Designing a minibinder against an Acinetobacter Imm48 family immunity protein

A histidine stood in the middle of the target site, on a helix lined with small and hydrophobic residues, offering both a ring to lean on and a hydrogen-bonding partner. The target was an Imm48 family immunity protein from Acinetobacter, possibly one domain of it, and the binder had 76 residues. Every structure and outcome here was computed, and no binding was measured.

Target sequence: MSDLLIYRENNILIVNEILELLNIDLSDTSELERQVLACFAFGVLYATGKEKGFEPAQIHALSIVNLQDSFNYSVEQAADFSGFLVDVASDEKLHKFMNAIIHCGINGYYQLNNRNYIALTENIRNILSEIKKG

Starting binder sequence: MFKFFGKLSPKIRKALTLIFKVLNKQKGKLDPEEVLELLEKNGFSKKEVSEVKDEFFSSDSPQYIKNFIETFSEIL

That histidine, the target's His60, met the binder's Phe5, Tyr64 and Phe68. The binder approached with its N-terminal loop, helix 1 and helix 4. Each candidate was made from the best design so far and compared with it. Edits always refer to the binder.

The first candidate carried Phe5Tyr, and the predicted effect was negative. In the binder's loop, Phe5 had nestled among the target's Phe42, Tyr46, Pro56, Ile59, His60, Val86 and Ala89. Tyrosine hydrogen-bonded to His60 and reached Ala57, but of the other partners kept only Val86. Its hydroxyl probably did not suit this hydrophobic pocket.

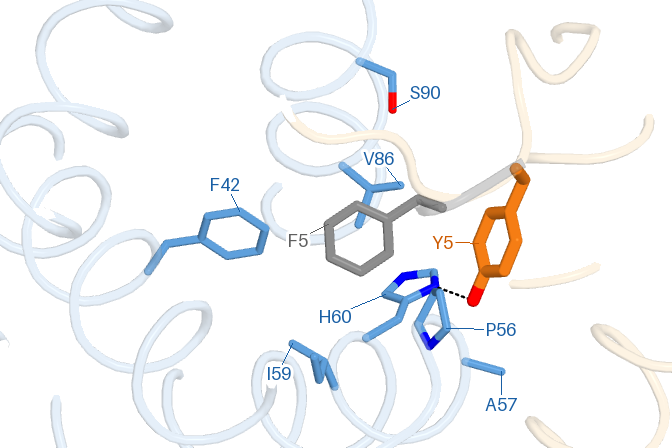
Phe5Tyr near the target's Phe42, Ile59, His60 and Val86, with the old side chain gray, the new one orange and target residues blue. Throughout, dashed lines are the polar contacts of just the one model drawn; a bond that most other predictions lack is treated as absent in the text.

Pro10Lys, Asn67Gln and Ile75Val together gave a poorer predicted binder. Position 10, in helix 1, had no steady contact either way. In helix 4, Gln67 settled against the target's Glu55, while the shorter valine lost the target's Val65. The binder's Phe2 also left the target's Tyr46 and Ala89. No single edit could be blamed.

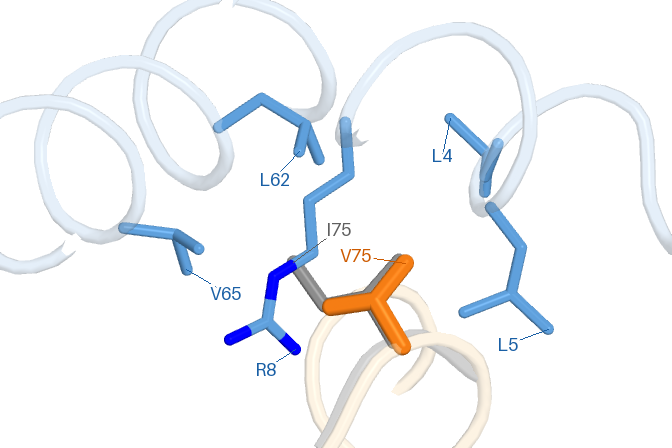
Ile75Val beside the target's Leu4, Leu5, Arg8, Leu62 and Val65.

Thr17Asn, in helix 1, was predicted to be neutral. Asparagine touched the target's Ala79 and hydrogen-bonded to Asp80 just as threonine had, suggesting that either small polar side chain could serve. The starting design stayed in place.

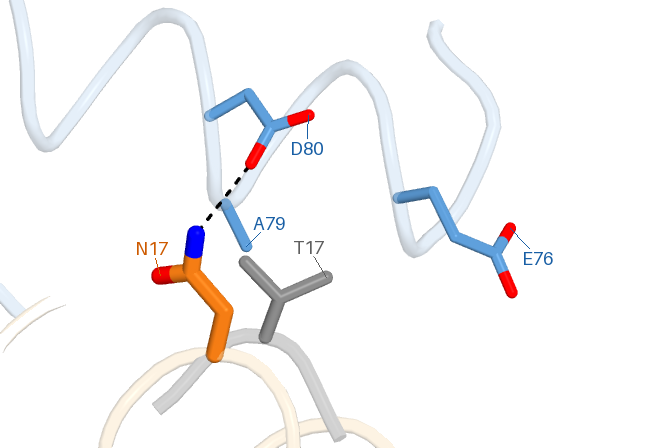
Thr17Asn with the target's Glu76, Ala79 and Asp80.

With Phe2Met, Phe68Leu and Ile75His, the modelled interaction got weaker. The pose shifted, and Met2 touched only the target's Ser90, leaving the binder's Met1 to take over part of the hydrophobic patch around the target's Tyr46 and Ile102. Leu68 lost the target's His60, and the more polar His75 lost Leu4, Leu62 and Val65.

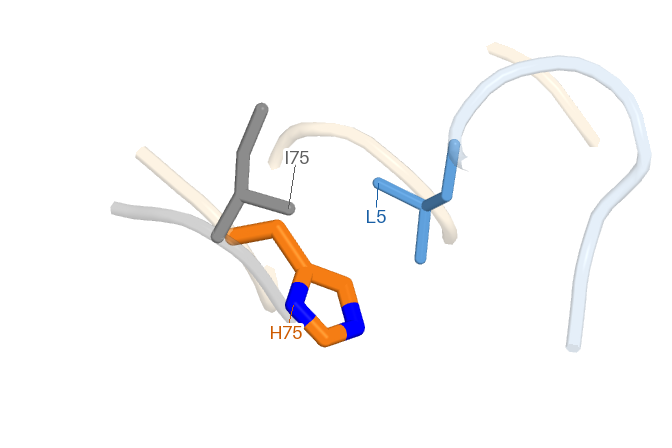
Ile75His near the target's Leu5, with the old binder laid onto the new pose.

Phe72Arg was predicted to be strongly deleterious. The phenylalanine, in helix 4, had rested on the target's Ala61, and with arginine the binder could not be placed reliably. A charge was probably hard to accommodate against this nonpolar stretch, though the edit may also have disturbed the binder's fold.

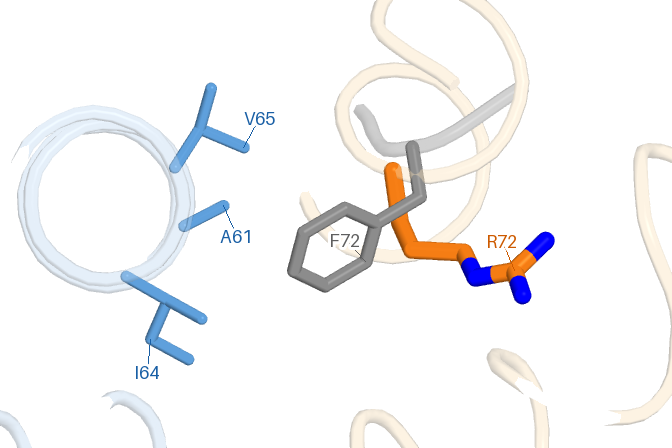
Phe72Arg with the target's Ala61, Ile64 and Val65.

Arg13Leu, Phe20Met and Asn67Phe made a much poorer predicted binder. Leucine still touched the target's Asp87 but could not form arginine's salt bridge. Further along helix 1, Met20 kept the target's Ile64 and reached Ala79, giving up Gln68 and Val75, while Phe67 lay against Glu55. Both the lost charge pair and the lost ring at position 20 were plausible causes.

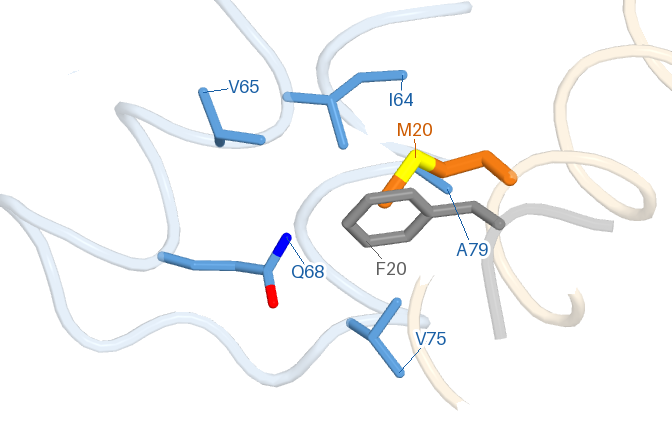
Phe20Met among the target's Ile64, Gln68, Val75 and Ala79.

For Asn24Met, Thr71Lys and Leu76Gly, the predicted effect was strongly negative. Met24 gained contact with the target's Ile64 and Val75, but Lys71 left Ala61, and glycine removed the light contacts of the binder's last residue. The pose shifted, pulling the binder's Phe2 off the target's Tyr46. A long, charged side chain may have fitted poorly where threonine had sat close to the target.

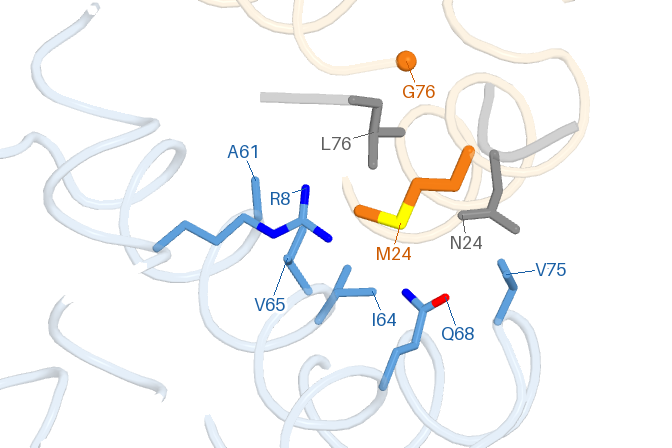
Asn24Met and Leu76Gly with the target's Arg8, Ile64, Val65, Gln68 and Val75.

Phe2Leu, Phe4Lys and Tyr64Ile were predicted to be very harmful together. The two phenylalanines had covered the surface around the target's Tyr46, and Tyr64, in helix 4, had touched Pro56 and Ala57 while hydrogen-bonding to His60. With all these rings gone, no dependable arrangement emerged, so the new side chains' contacts could not be read.

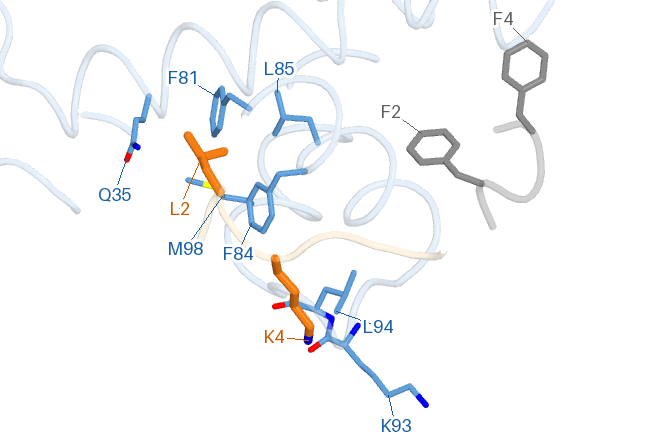
Phe2Leu and Phe4Lys, with the variant laid onto the earlier design's pose, near the target's Phe81, Phe84, Leu85 and Leu94.

Phe68Ile was predicted to be beneficial. Isoleucine kept the target's His60 and traded Ala61 and Ile64 for Ala57. Elsewhere, the binder's Phe4 lost the target's Ile59. These contacts did not explain the gain, although a compact branched side chain may have fitted more easily between the helices. This candidate became the best design so far.

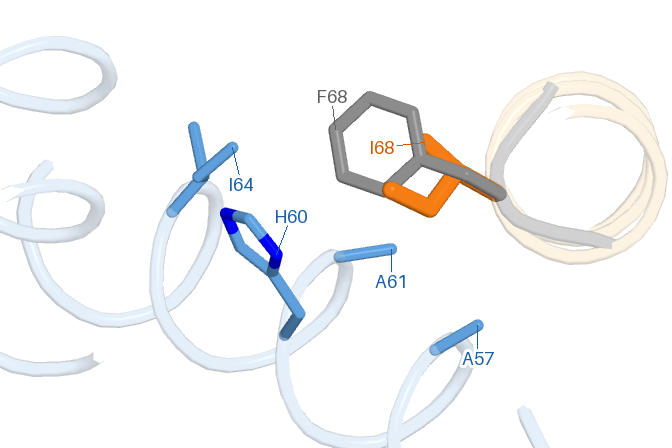
Phe68Ile beside the target's Ala57, His60, Ala61 and Ile64.

Phe4Ile, Lys21Glu and Gln26Tyr left the modelled interaction about the same. Ile4 kept the target's Tyr46 and exchanged Ala89 for Pro56. Reversing the charge at position 21 broke the salt bridge to the target's Glu76, and position 26 had no lasting contact either way. That salt bridge seemed dispensable, unless another edit offset its loss. The edits were not kept.

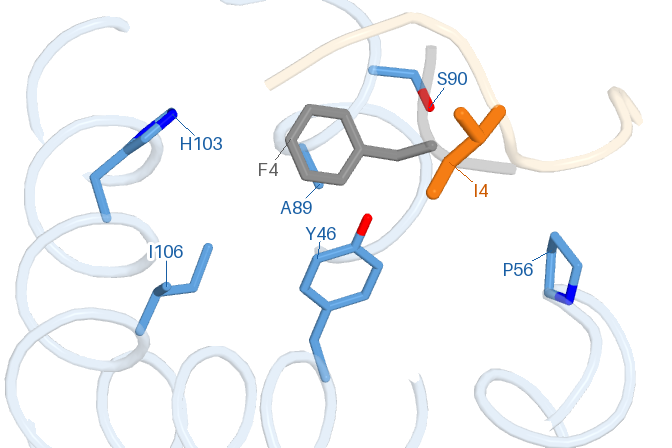
Phe4Ile with the target's Tyr46, Pro56, Ala89 and Ser90.

Phe4Ile, now with Ser9Ala and Asp60Glu, was predicted to be harmless. Isoleucine again met the target's Tyr46 and Pro56, and its backbone hydrogen-bonded to Ser90. The other edits lay in loops without steady target contact. Position 4 apparently accepted an aliphatic side chain in place of a ring, but nothing was carried forward.

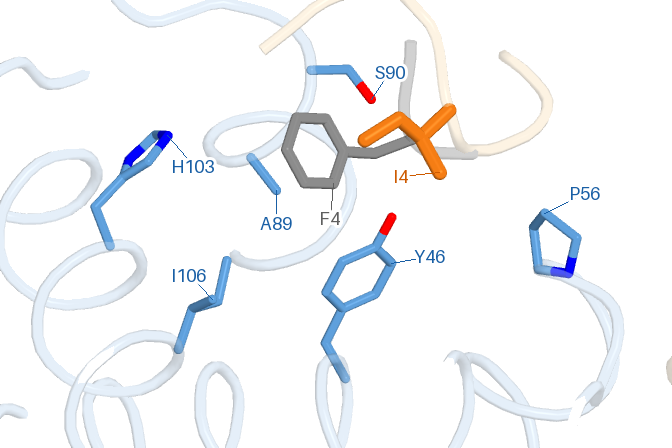
Phe4Ile near the target's Tyr46, Pro56, Ser90 and His103.

After Phe4Arg, Leu16Met and Phe20Arg, the modelled interaction got much weaker. Arg4 lost the target's Tyr46 and Ala89 and only grazed Pro56, while position 16 stayed marginal. Arg20 hydrogen-bonded to the target's Gln68 but abandoned Ile64 and Val65. The new polar bond probably could not repay the lost hydrophobic cover.

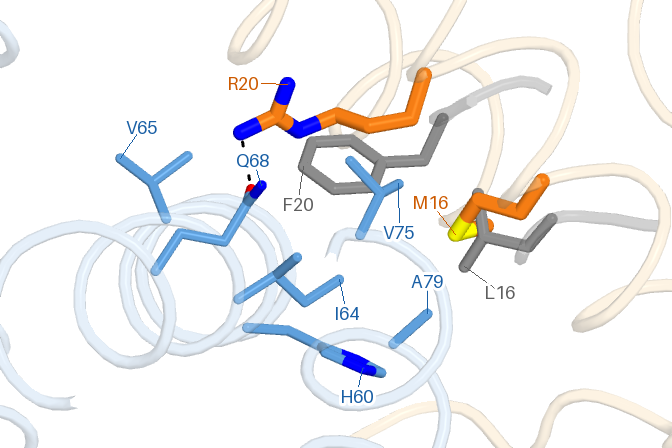
Phe20Arg and Leu16Met with the target's His60, Ile64, Val65, Gln68 and Val75.

The predicted effect of Phe4Thr, Phe5Thr and Ile75Phe was strongly negative. Thr4 made no steady contact, and Thr5 retained only the target's Val86. Phe75 kept isoleucine's hydrophobic partners, although the binder's Phe20 lost several of its own. The likeliest cause was that threonines were too small and polar to fill the space the loop's rings had occupied.

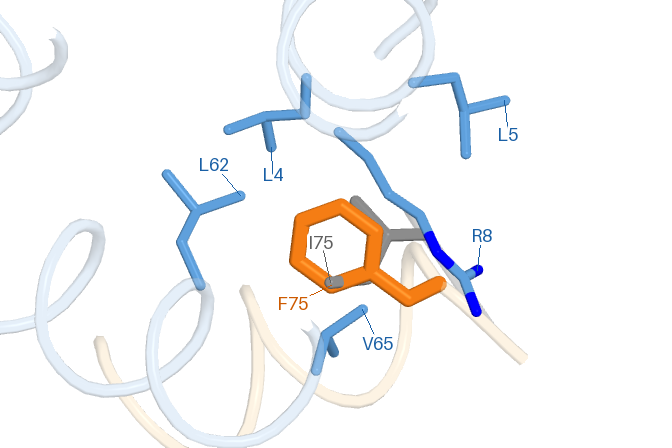
Ile75Phe against the target's Leu4, Leu5, Arg8, Leu62 and Val65.

A candidate with Phe5Ile, Leu16Lys and Phe20Met was a far poorer predicted binder. Ile5 left the pocket and merely brushed the target's Ser90, with the binder's Phe4 moving onto the target's Phe42 and Val86. Lys16 formed a salt bridge with the target's Asp87, and Met20 slid toward His60 and Ala61. Hydrophobicity alone appeared insufficient at position 5.

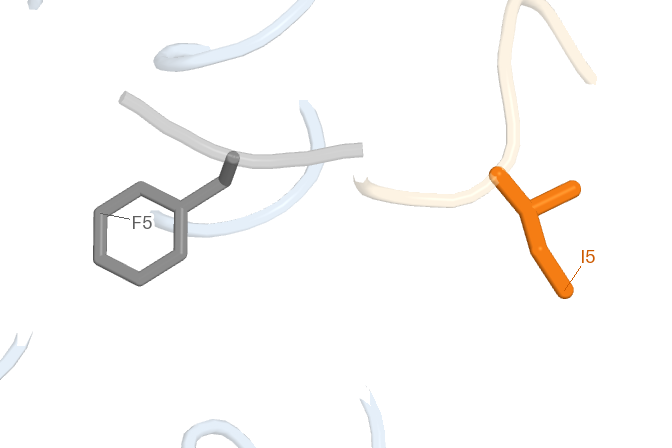
Phe5Ile, with the old binder laid onto the new pose and no target residue close enough to be drawn.

Ser9Ala, Arg13Lys and Ile75Val were predicted to be helpful. Ala9 stayed clear of the target. Lys13 preserved the salt bridge to the target's Asp87 but lost Gly83, and the valine kept Leu4, Leu5, Leu62 and the backbone hydrogen bond to Arg8. The binder's Phe4 regained the target's Lys50 and Ile59, which may have contributed. No edit could be credited alone, and all were carried into the new best design so far.

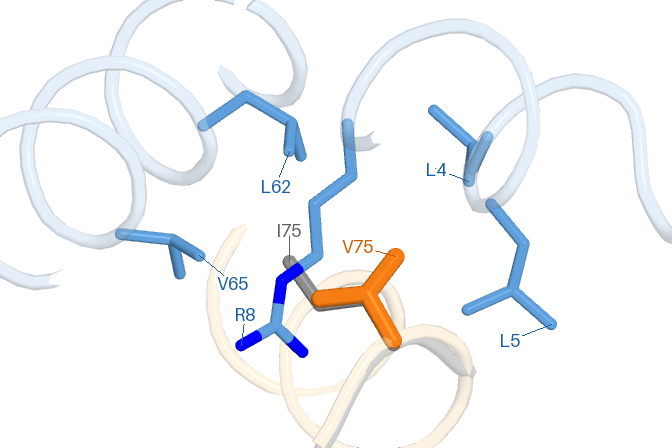
Ile75Val with the target's Leu4, Leu5, Arg8, Leu62 and Val65.

Phe4Asp, Phe5Met and Ile68Tyr were predicted to be highly deleterious. Asp4 formed a salt bridge with the target's Lys50 but gave up Tyr46, Pro56 and Ile59, and Met5 no longer reached Phe42, Tyr46 or Ile59. Tyr68 added a hydrogen bond to the target's His60. Again, polar gains seemed unable to replace hydrophobic burial.

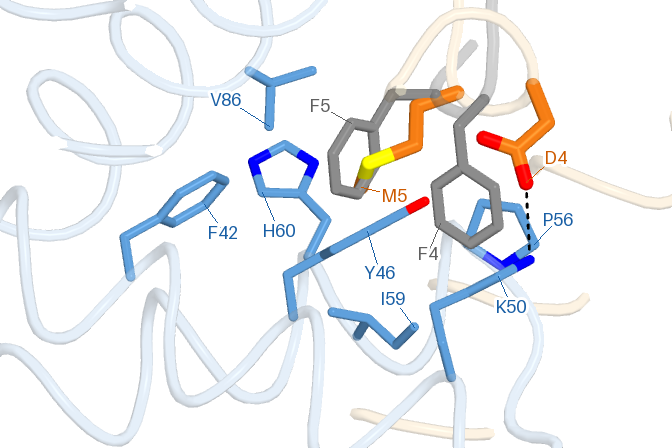
Phe5Met and Phe4Asp among the target's Phe42, Tyr46, Lys50, Pro56 and Ile59.

Tyr64Thr alone made the modelled interaction much weaker. Tyrosine had lain over the target's Pro56, Ala57 and His60, hydrogen-bonding to the histidine, and with threonine no trustworthy complex was predicted. Threonine also has a hydroxyl but probably lacked the reach and broad surface, a reading consistent with the earlier candidate carrying isoleucine here.

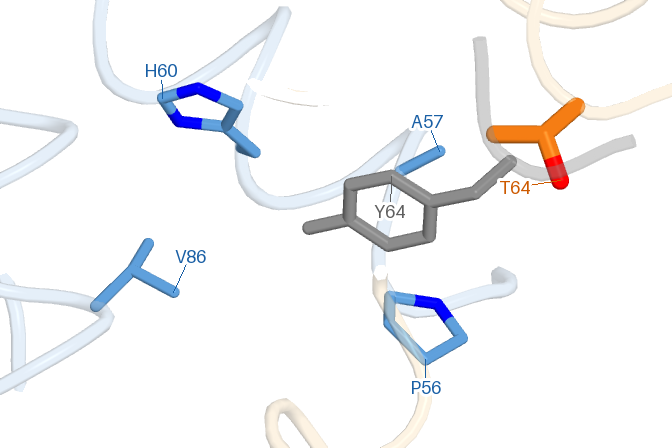
Tyr64Thr beside the target's Pro56, Ala57, His60 and Val86.

Met1Ser, Lys3Asn and Asn67Gln produced a better predicted binder. Methionine had only skimmed the target, whereas Ser1 touched Ser90 and hydrogen-bonded to Asn99, to the backbone of Glu92 and, through its own backbone, to His103. Asn3 remained peripheral, and Gln67 lay against the target's Glu55 and Ala57. The binder's Phe2 and Lys7 gained hydrogen bonds to the target's Ala89 and Ser90, respectively. This network may have secured the loop, though no edit was isolated. All were kept.

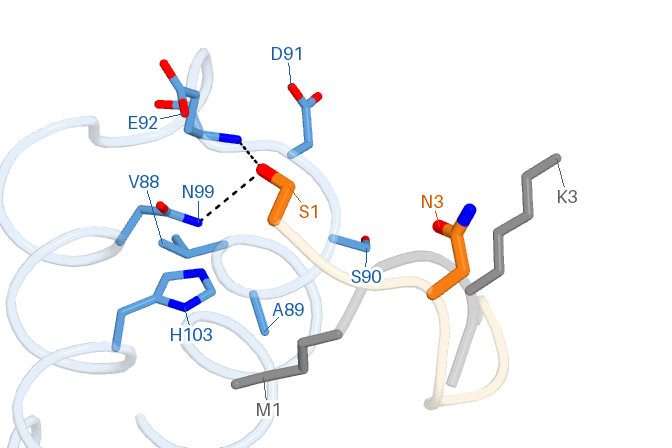
Met1Ser and Lys3Asn near the target's Ser90, Glu92, Asn99 and His103, with the old binder laid onto the new pose.

That candidate was the best overall, a far better predicted binder than the start, with a confidently modelled interface. It carried Met1Ser, Lys3Asn, Ser9Ala, Arg13Lys, Asn67Gln, Phe68Ile and Ile75Val. Both Asn67Gln and Ile75Val had also appeared in a poorer candidate, a reminder that a group's outcome need not apply to each member.

Final binder sequence: SFNFFGKLAPKIKKALTLIFKVLNKQKGKLDPEEVLELLEKNGFSKKEVSEVKDEFFSSDSPQYIKQIIETFSEVL

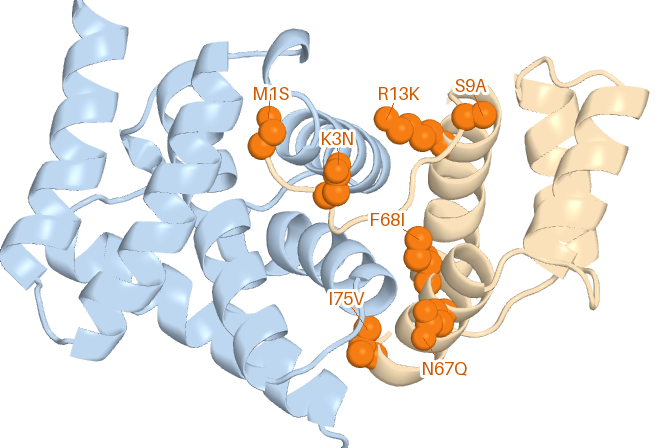
The whole final complex, with the target pale blue, the binder pale orange and side chains that differ from the start as orange spheres.

The predictions favored a binder with phenylalanine at position 5, in the pocket by the target's Phe42 and Ile59, tyrosine at 64 against the target's His60, and phenylalanine at 72 over the target's Ala61. Single edits supported each choice, as they did isoleucine over phenylalanine at 68. Grouped edits suggested keeping phenylalanines at 2 and 20, and phenylalanine or isoleucine at 4.

Around that core, the predictions favored a positive charge at binder position 13 for the target's Asp87, a small hydrogen-bonding residue at 17 for Asp80, and a branched hydrophobic residue at 75 for Leu4, Leu5 and Leu62. Serine at 1 and glutamine at 67 accompanied a predicted gain. The changes to avoid were shrinking the rings at 5 and 64, placing charges on the hydrophobic surfaces, and trading buried contact for an extra hydrogen bond or salt bridge.